# Learning a binding surface on a ferredoxin, one replacement at a time

The target is a ferredoxin from a Halobacteriovoraceae bacterium; ferredoxins are small iron-sulfur proteins that carry electrons. The sequence shown may be one domain of it.

Target: MQKEKRDVKQHLFICGNIKEQGECCGAKNSPQLVAELKKKLKENKLYQEIKVSRSSCLGPCSQGISAVHFPSNELFTHIKADDVDELYELLVNRMALNVDSEDS

The site combines two regions. One is E43 and N44 at a helix end, with K45, L46 and E49 in loops. The other is helical: Y88, V92, N93, M95, A96, L97 and V99 offer mostly greasy surface, while D100, E102 and D103 add negative charge.

The binder is a 72-residue minibinder with three helices. Helices 2 and 3, and the loop between them, face the target.

Starting design: GYEREARRRLRKLRRLLRRIAKKYPKSSRVYRRARRLVRFQEKNFNKFSKKVIVTIARKQIKHIEKMIKELQ

Backbone model:
């Protein structure tokens, strides 16, 4: 096993879990949310700095789409499939002002 | 377009940093924060889309202006 430091400043993991009943983030169209957010990041040449990935269950699936953000380790809930622009702006704002890790 | 606006915003950030440098030591949090934001713009000006660069610069300017106001 080898360890390497990634040159990725933010990573948003969006729950895409699918259950037999329709009460999961995948049934709330979270895969399309992931795809649209990836598209916006790539179009603006941000994808090397900011990654978005589909994940399995992150816990609360009954309260809208869930996501976990790194490095903040924050849990987002009640995300709707059409929140693409809001999530994009949040990630860009974090990048714009998150320069506090200067001890390098 | 966005190219001209991005350059205008970078000039504004640099002016704010110079104004801060006249009033506050370079060891101050306000100076160090402002310098990091200017360095972010200089490093990334040609890396991201100019629409993104302008969006970021607007928020950075607002943040610095808020810091200055809170110090008065």
């Amino acid at each position: 096993m080898q360890k390497e430091k990634r040159d990725v400043k933010q990573h948003l993991f969006i729950c895409g879990n699918i259950k037999e009943q329709g009460e999961c983030c995948g049934a709330k169209n979270s895969p399309q949310l992931v795809a649209e957010l990836k598209k916006k990041l790539k179009e603006n040449k941000l994808y090397q700095e900011i990654k978005v990935s589909r994940s399995s269950c992150l816990g609360p699936c009954s309260q809208g789409i869930s996501a976990v953000h790194f490095p903040s380790n924050e849990l987002f809930t009640h995300i709707k499939a059409d929140d693409v622009d809001e999530l994009y702006e949040l990630l860009v704002n974090r990048m714009a002002l998150n320069v506090d890790s200067e001890d390098s | 377009g966005y190219e001209r606006e991005a350059r205008r915003r970078l000039r504004k950030l640099r002016r704010l940093l110079r104004r801060i440098a006249k009033k506050y030591p370079k060891s101050s949090r306000v100076y160090r924060r402002a310098r990091r934001l200017v360095r972010f713009q200089e490093k990334n000006f040609n890396k991201f889309s100019k629409k993104v660069i302008v969006t970021i610069a607007r928020k950075q300017i607002k943040h610095i202006e808020k810091m200055i106001k809170e110090l008065q």

Every verdict on binding below is inferred from modelled structures; nothing has been measured.

## 1. F40Y + K59H

If F40Y + K59H goes into the binder, is the complex with the target more or less stable? In the starting design, F40 on helix 2 lies against the target's M95 and V99, while K59 on helix 3 hydrogen-bonds to N93.

Less stable, by prediction, so the start remains the working design. The model gives neither new side chain a clear placement, so the contacts don't explain the result.

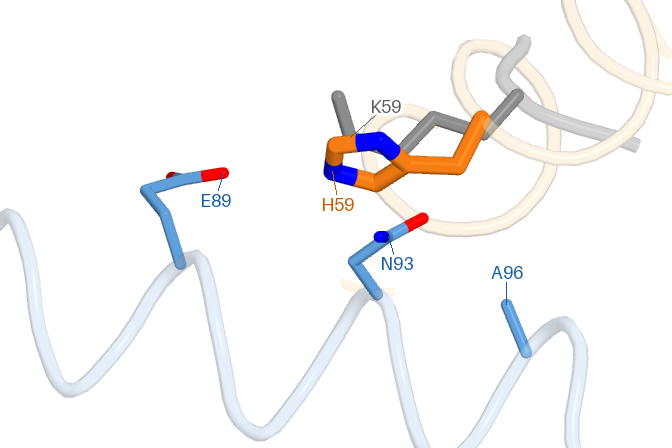
K59H near the target's E89, N93 and A96, with the old side chain in gray, the new one in orange and the target's residues in blue. These views use one predicted model apiece and draw its polar contacts as dashes; a bond that most other predictions lack is treated as absent in the text.

## 2. R36K + S49Q

Does the R36K + S49Q substitution tend to improve or spoil binding to the target? R36 on helix 2 forms a salt bridge with the target's E102. S49, in the loop, touches N44 and hydrogen-bonds to it through both side chain and backbone.

It is predicted to spoil it, and the working design stays put. Lysine keeps the positive charge, so charge alone doesn't account for the drop, and the new contacts are unresolved.

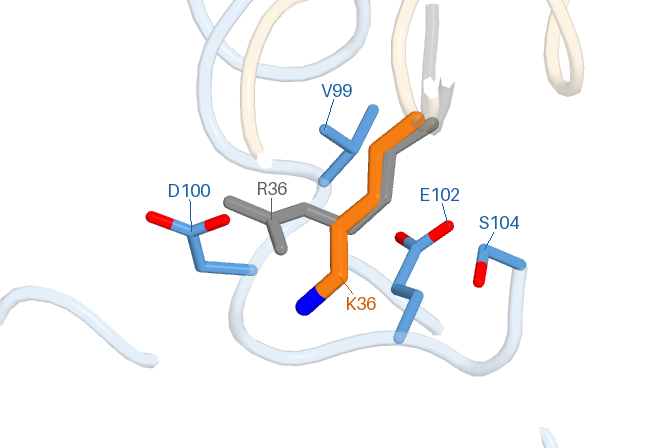
R36K beside the target's V99, D100, E102 and S104.

## 3. F48Y + I56M + K62E

Honestly, is F48Y + I56M + K62E bad news for binding? F48 in the loop touches the target's L46, E49 and M95. I56 on helix 3 meets V92, M95 and A96, and K62 has no steady contact.

No, good news: predicted binding rises, and all three replacements carry forward. Y48 keeps L46 and M95 and adds a hydrogen bond to E49, which phenylalanine cannot make; that may help. M56 still covers M95 and A96. S49 loses its backbone hydrogen bond to N44, and the trio's shares can't be separated.

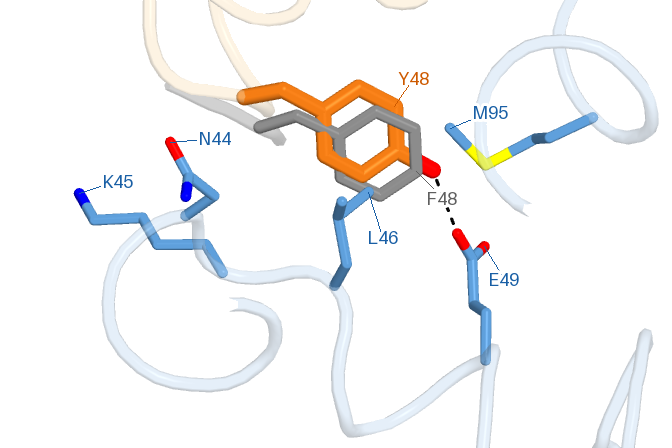
F48Y among the target's N44, K45, L46, E49 and M95.

## 4. R29Q + M56I + K59V + Q60L

With R29Q + M56I + K59V + Q60L in place, is the complex more or less stable? R29 only grazes D103 and S104 on the target. M56 rests on M95 and A96, K59 on N93 and L97, and Q60 touches A96 while its side chain hydrogen-bonds to that residue's backbone.

Much less stable, the model predicts, and none of the four is kept. The new placements are unclear, but leucine cannot make Q60's hydrogen bond, which is one plausible cost.

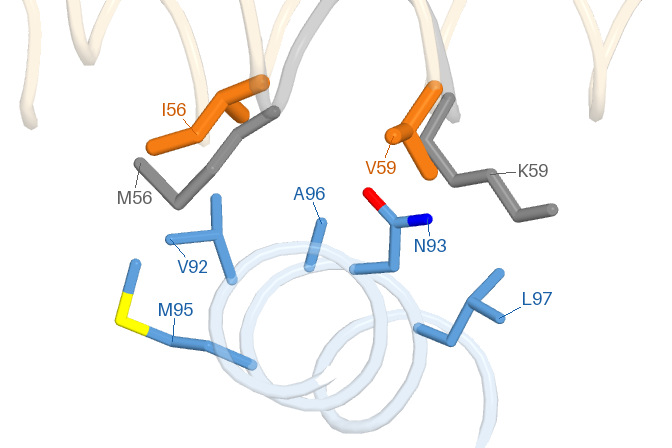
K59V and M56I by the target's V92, N93, M95, A96 and L97.

## 5. S49H

Does S49H, on its own, tend to improve or spoil binding? In the working design, S49 hydrogen-bonds to the target's N44.

It seems to do neither: predicted binding is about the same, and serine stays. H49 lies against N44 and K45, while R36 loses its salt bridge with E102. Histidine is polar too, so it probably suits this polar corner about as well.

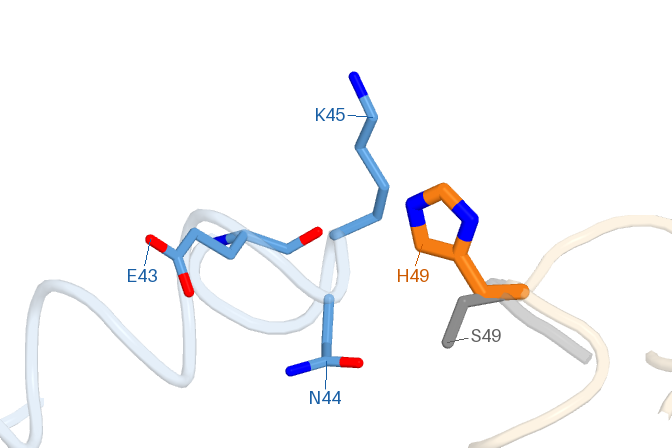
S49H near the target's E43, N44 and K45.

## 6. L37M + V54I

Is L37M + V54I bad news for binding? L37 on helix 2 touches the target's L97; V54 on helix 3 has no steady contact.

No, the forecast is good: binding is expected to improve, and both replacements join the working design. M37 reaches V99 as well as L97, and S49 settles against N44 again, though R36 loses its contacts with E102. Methionine's long, greasy side chain plausibly suits this greasy pair, but V54I may contribute too.

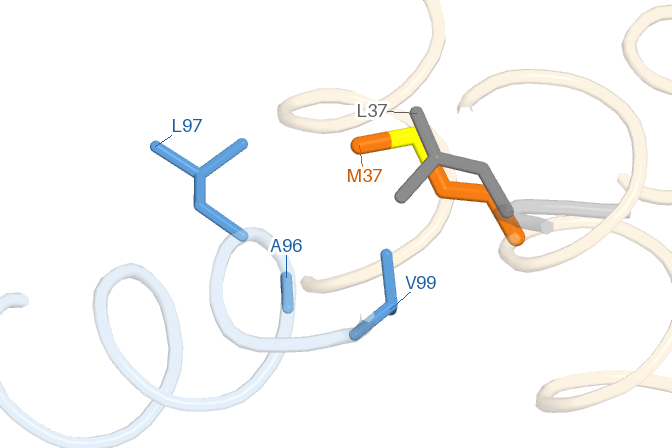
L37M beside the target's A96, L97 and V99.

## 7. K47S + Y48L + M56I + Q60H

Should K47S + Y48L + M56I + Q60H make the complex more or less stable? K47 forms a salt bridge with the target's E49, to which Y48 also hydrogen-bonds while touching L46 and M95. M56 covers M95 and A96, and Q60 holds the backbone of A96.

Much less stable, according to the prediction, so the working design is unchanged. No clear new contacts emerge. Neither serine nor leucine can replace the charge and hydrogen bond offered to E49, a likely part of the loss.

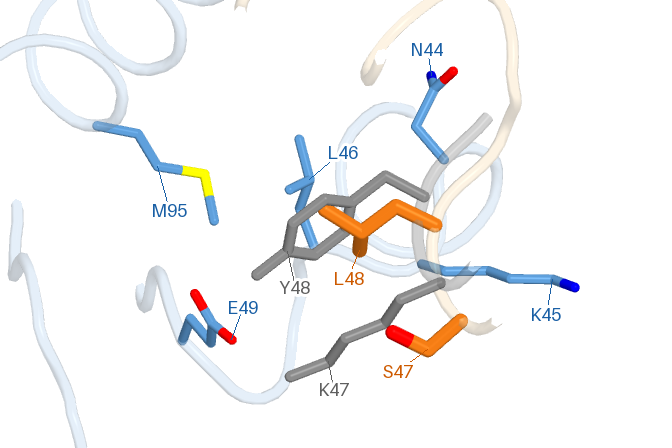
Y48L and K47S around the target's N44, K45, L46, E49 and M95.

## 8. M37L + K47S + Y48P

Does the M37L + K47S + Y48P substitution tend to improve or spoil binding? M37 touches the target's L97 and V99, K47 pairs with E49, and Y48 contacts L46, E49 and M95.

It is predicted to spoil it badly, and nothing carries forward. The new pose is uncertain. Proline lacks tyrosine's ring and hydroxyl, so the loop probably loses both greasy and polar contact.

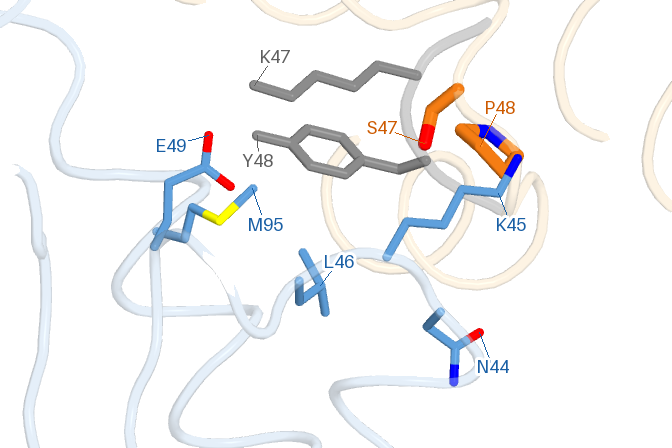
Y48P and K47S, laid onto the earlier design's pose, with the target's N44, K45, L46, E49 and M95.

## 9. Y48M + H63V

So, is Y48M + H63V bad news for binding? Y48 touches the target's L46, E49 and M95 and hydrogen-bonds to E49; H63 on helix 3 rests on L97.

Yes, predicted binding suffers heavily, and the working design holds. M48 keeps L46 and M95, and V63 keeps L97. What disappears is polar: Y48's bond to E49, K47's salt bridge with E49 and R33's hydrogen bond to the backbone of L97. S49 also leaves N44. Greasy contact alone is probably not enough here.

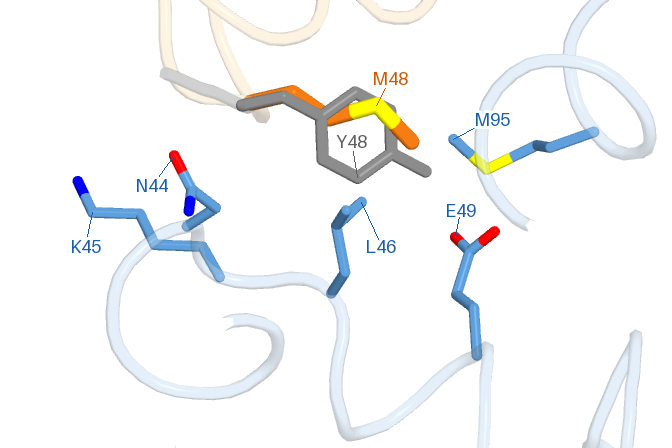
Y48M near the target's N44, K45, L46, E49 and M95.

## 10. Y48F + V52L

Put Y48F + V52L into the binder: is the complex more or less stable? Y48 has the contacts just described, and V52, at the start of helix 3, touches the target's N44 and L46.

Less stable, on the model's reckoning, so neither is adopted. F48 keeps L46 and M95 but not E49, whose hydrogen bond needs the missing hydroxyl. L52 trades N44 for V92, M56 swaps M95 for V92, and S49 and T55 lose their contacts with N44 and V92. The pair can't be untangled.

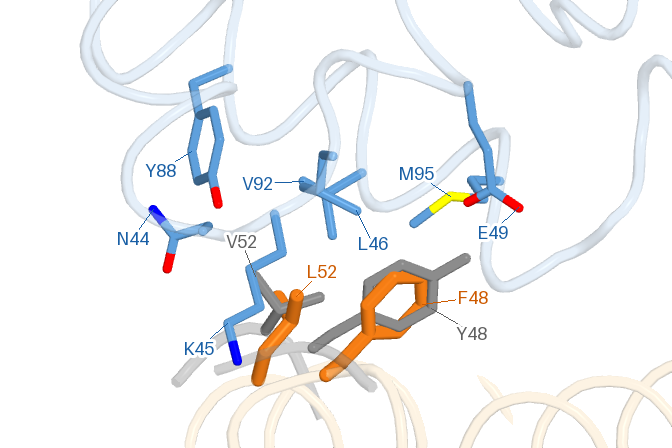
Y48F and V52L with the target's N44, K45, L46, E49, Y88, V92 and M95.

## 11. V52P

Does V52P alone tend to improve or spoil binding? V52 sits against the target's N44 and L46.

It is predicted to improve it, and P52 enters the working design. Proline, also nonpolar, keeps both contacts. S49 now hydrogen-bonds to N44 through its backbone instead of its side chain, and M56 gains V92. Those shifts accompany the gain, but don't fully explain it.

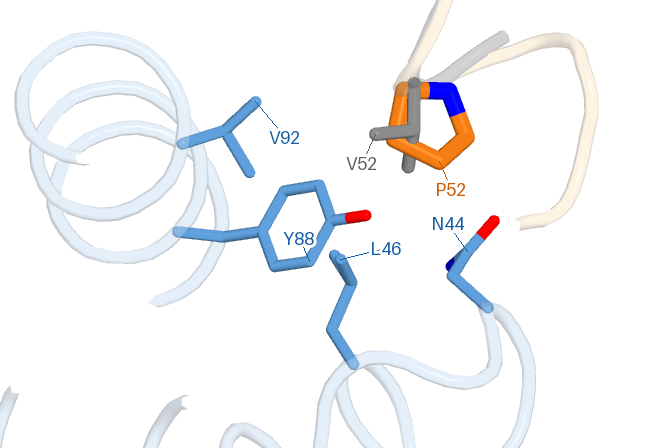
V52P by the target's N44, L46, Y88 and V92.

## 12. A21G + M37L

Is A21G + M37L bad news for binding? A21 on helix 1 has no steady contact with the target, while M37 touches L97.

Yes, binding is predicted to drop sharply, and both are left out. No clear pose shows why. Leucine's shorter reach may matter, but A21G is a second suspect.

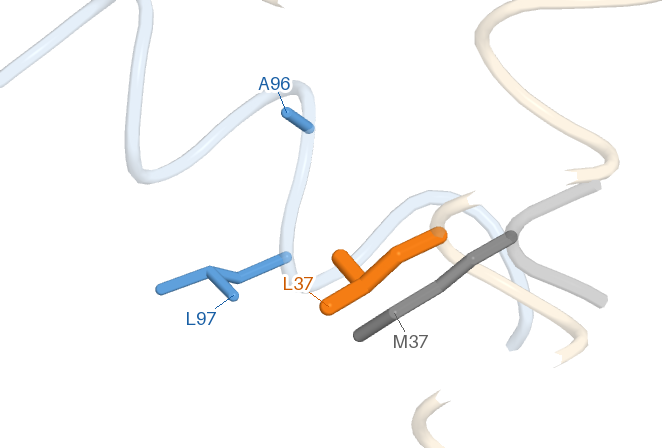
M37L beside the target's A96 and L97.

## 13. K12R + A21G + Y48H + P52A

Would K12R + A21G + Y48H + P52A leave the complex more or less stable? K12 and A21 on helix 1 have no steady target contact. Y48 touches L46, E49 and M95 and hydrogen-bonds to E49; P52 lies on N44 and L46.

More stable, the prediction says, and all four carry forward. H48 gives up E49 but keeps L46 and M95, and its side chain hydrogen-bonds to the backbone of K45. A52 keeps only L46, while S49 regains its side-chain bond to N44. An aromatic ring that is also polar plausibly suits this mixed pocket, though credit is shared.

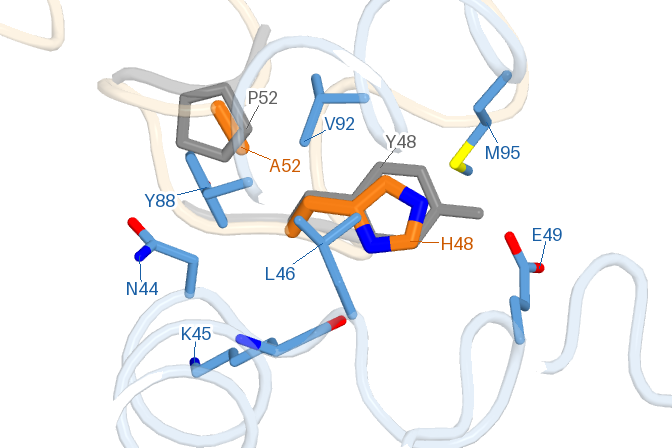
Y48H and P52A among the target's N44, K45, L46, E49, Y88, V92 and M95.

## 14. R39M + K47L + M56Q

Does the R39M + K47L + M56Q substitution tend to improve or spoil binding? R39 and K47 on helix 2 merely brush the target's D103 and K45. M56 is nestled against V92, M95 and A96.

It is predicted to spoil it severely, so the working design stands. The new contacts are unresolved, but polar glutamine is probably a poor match for M56's greasy surroundings.

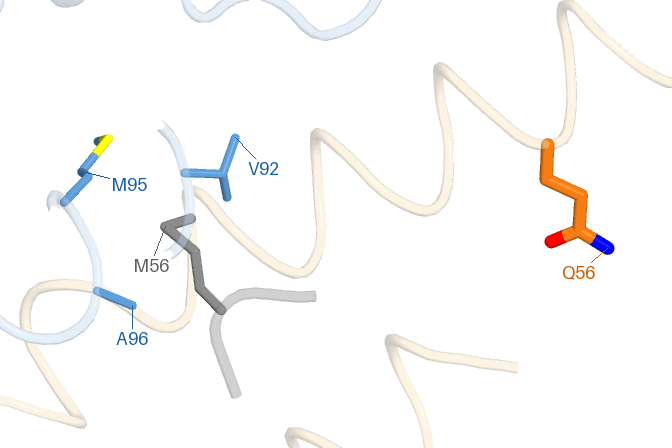
M56Q, laid onto the earlier design's pose, with the target's V92, M95 and A96.

## 15. K59L

Is K59L, by itself, bad news for binding? K59 touches the target's N93 and L97.

Yes, and the predicted loss is large; lysine stays. L59 keeps N93 but misses L97, and A52 lets go of L46. Leucine also lacks lysine's charged, polar end, which may be what polar N93 favors.

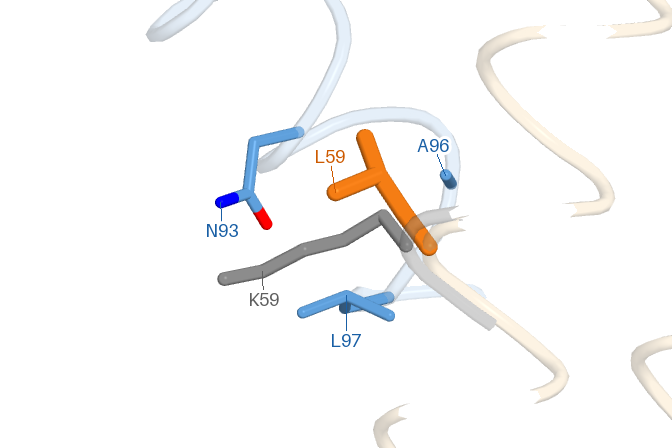
K59L near the target's N93, A96 and L97.

## 16. F40Q + H48Y + S49N + H63Y

With F40Q + H48Y + S49N + H63Y, is the complex more or less stable? F40 covers the target's M95 and V99, and H48 touches L46 and M95 while bonding to K45's backbone. S49 holds N44, and H63 meets L97.

Much less stable, by prediction, and none is kept. Y48 regains its hydrogen bond to E49, N49 keeps the backbone bond to N44, and Y63 keeps L97. Q40, however, only skims its neighbors, and R33 and R36 lose their salt bridges with D100. A polar side chain over a greasy patch is one likely fault.

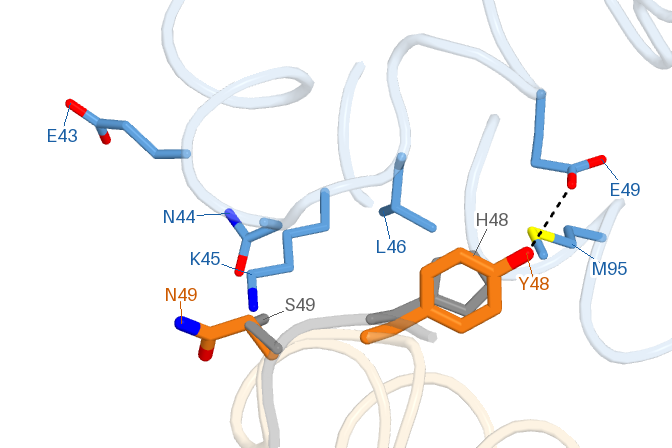
H48Y and S49N around the target's E43, N44, K45, L46, E49 and M95.

## 17. R35V + R39E + K47R + A52P

Does R35V + R39E + K47R + A52P tend to improve or spoil binding? R35 has no steady target contact, R39 and K47 lightly meet D103 and K45, and A52 touches L46.

It is predicted to spoil it greatly, leaving the working design as it was. The pose is unclear, but R39E places negative charge near acidic D103, a plausible source of repulsion.

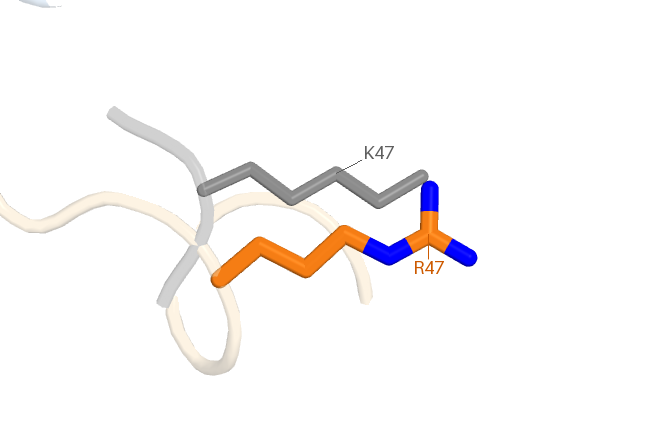
K47R, laid onto the earlier design's pose, where no target residue is close enough to be drawn.

## 18. H48F + A52V + M56I + K66R

Is H48F + A52V + M56I + K66R bad news for binding? H48 touches the target's L46 and M95 and bonds to K45's backbone. A52 meets L46, M56 meets V92, M95 and A96, and K66 has no steady contact.

Yes, binding is expected to fall steeply, and all four are dropped. Without a clear pose, the cause stays open; phenylalanine's inability to replace histidine's hydrogen bond is one candidate.

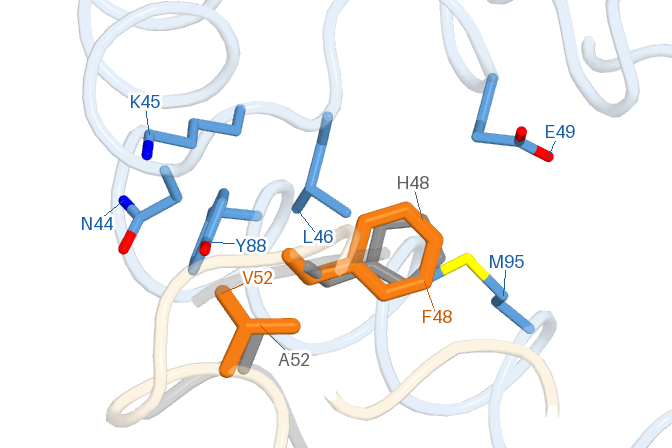
H48F and A52V with the target's N44, K45, L46, E49, Y88 and M95.

## 19. F40K + H48F + K51E + H63E

Do F40K + H48F + K51E + H63E make the complex more or less stable? F40 lies on the target's M95 and V99, H48 has the contacts just named, K51 grazes N44, and H63 touches L97.

About equally stable, the model suggests, so the working design isn't replaced. K40 still covers M95 and V99, forms a salt bridge with E102 and hydrogen-bonds to the backbone of M95 and N98. F48 touches L46, E49 and M95, and E63 keeps L97, but M37 loses L97 and M56 loses V92. K40's added charge pairing may offset losses elsewhere.

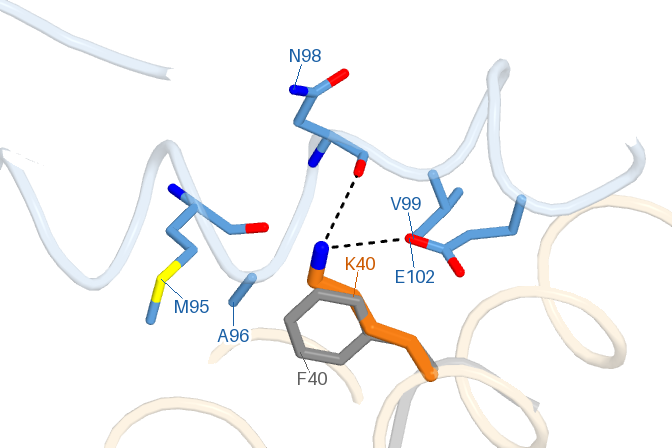
F40K near the target's M95, A96, N98, V99 and E102.

## The design that comes out on top

The overall best is the variant from section 13, predicted to bind far better than the start. It carries K12R, A21G, L37M, F48H, V52A, V54I, I56M and K62E.

Final design: GYEREARRRLRRLRRLLRRIGKKYPKSSRVYRRARRMVRFQEKNFNKHSKKAIITMARKQIEHIEKMIKELQ

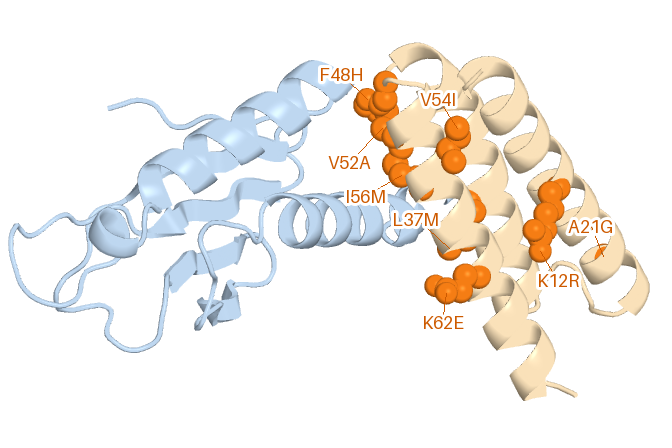
The whole final complex, with the target in pale blue, the binder in pale orange, and side chains that differ from the start as orange spheres.

## What this target wants from a binder

The predictions favor a greasy center with a polar rim. Against V92, M95, A96, L97 and V99, they favor methionine at 37 and 56 and phenylalanine at 40. Returning 37 to leucine or 56 to isoleucine appears only in losing groups, so the blame is shared. Lysine at 40 holds level in a group, making it a possible alternative; tyrosine and glutamine there appear only in losing ones.

Around that center, polar partners matter. K59 has the clearest case, since leucine alone costs a lot. Q60 holds A96's backbone, and both groups that replace it fail. R33, R36 and K43 supply positive charge to D100, E102 and D103, so negative charge facing them is best avoided.

In the loop, position 48 favors an aromatic ring that can also hydrogen-bond: tyrosine and histidine both arrive in improving groups, while leucine, proline and methionine appear in losing ones. Phenylalanine gives mixed results. A small polar serine at 49 suits N44, though histidine does about as well. At 52, proline beats valine in a direct test, and alanine arrives with a further gain, so a compact nonpolar residue looks sensible.

Positions that don't touch the target deserve caution: A21G sits in one losing group and one winning group, so neither result can be pinned on it.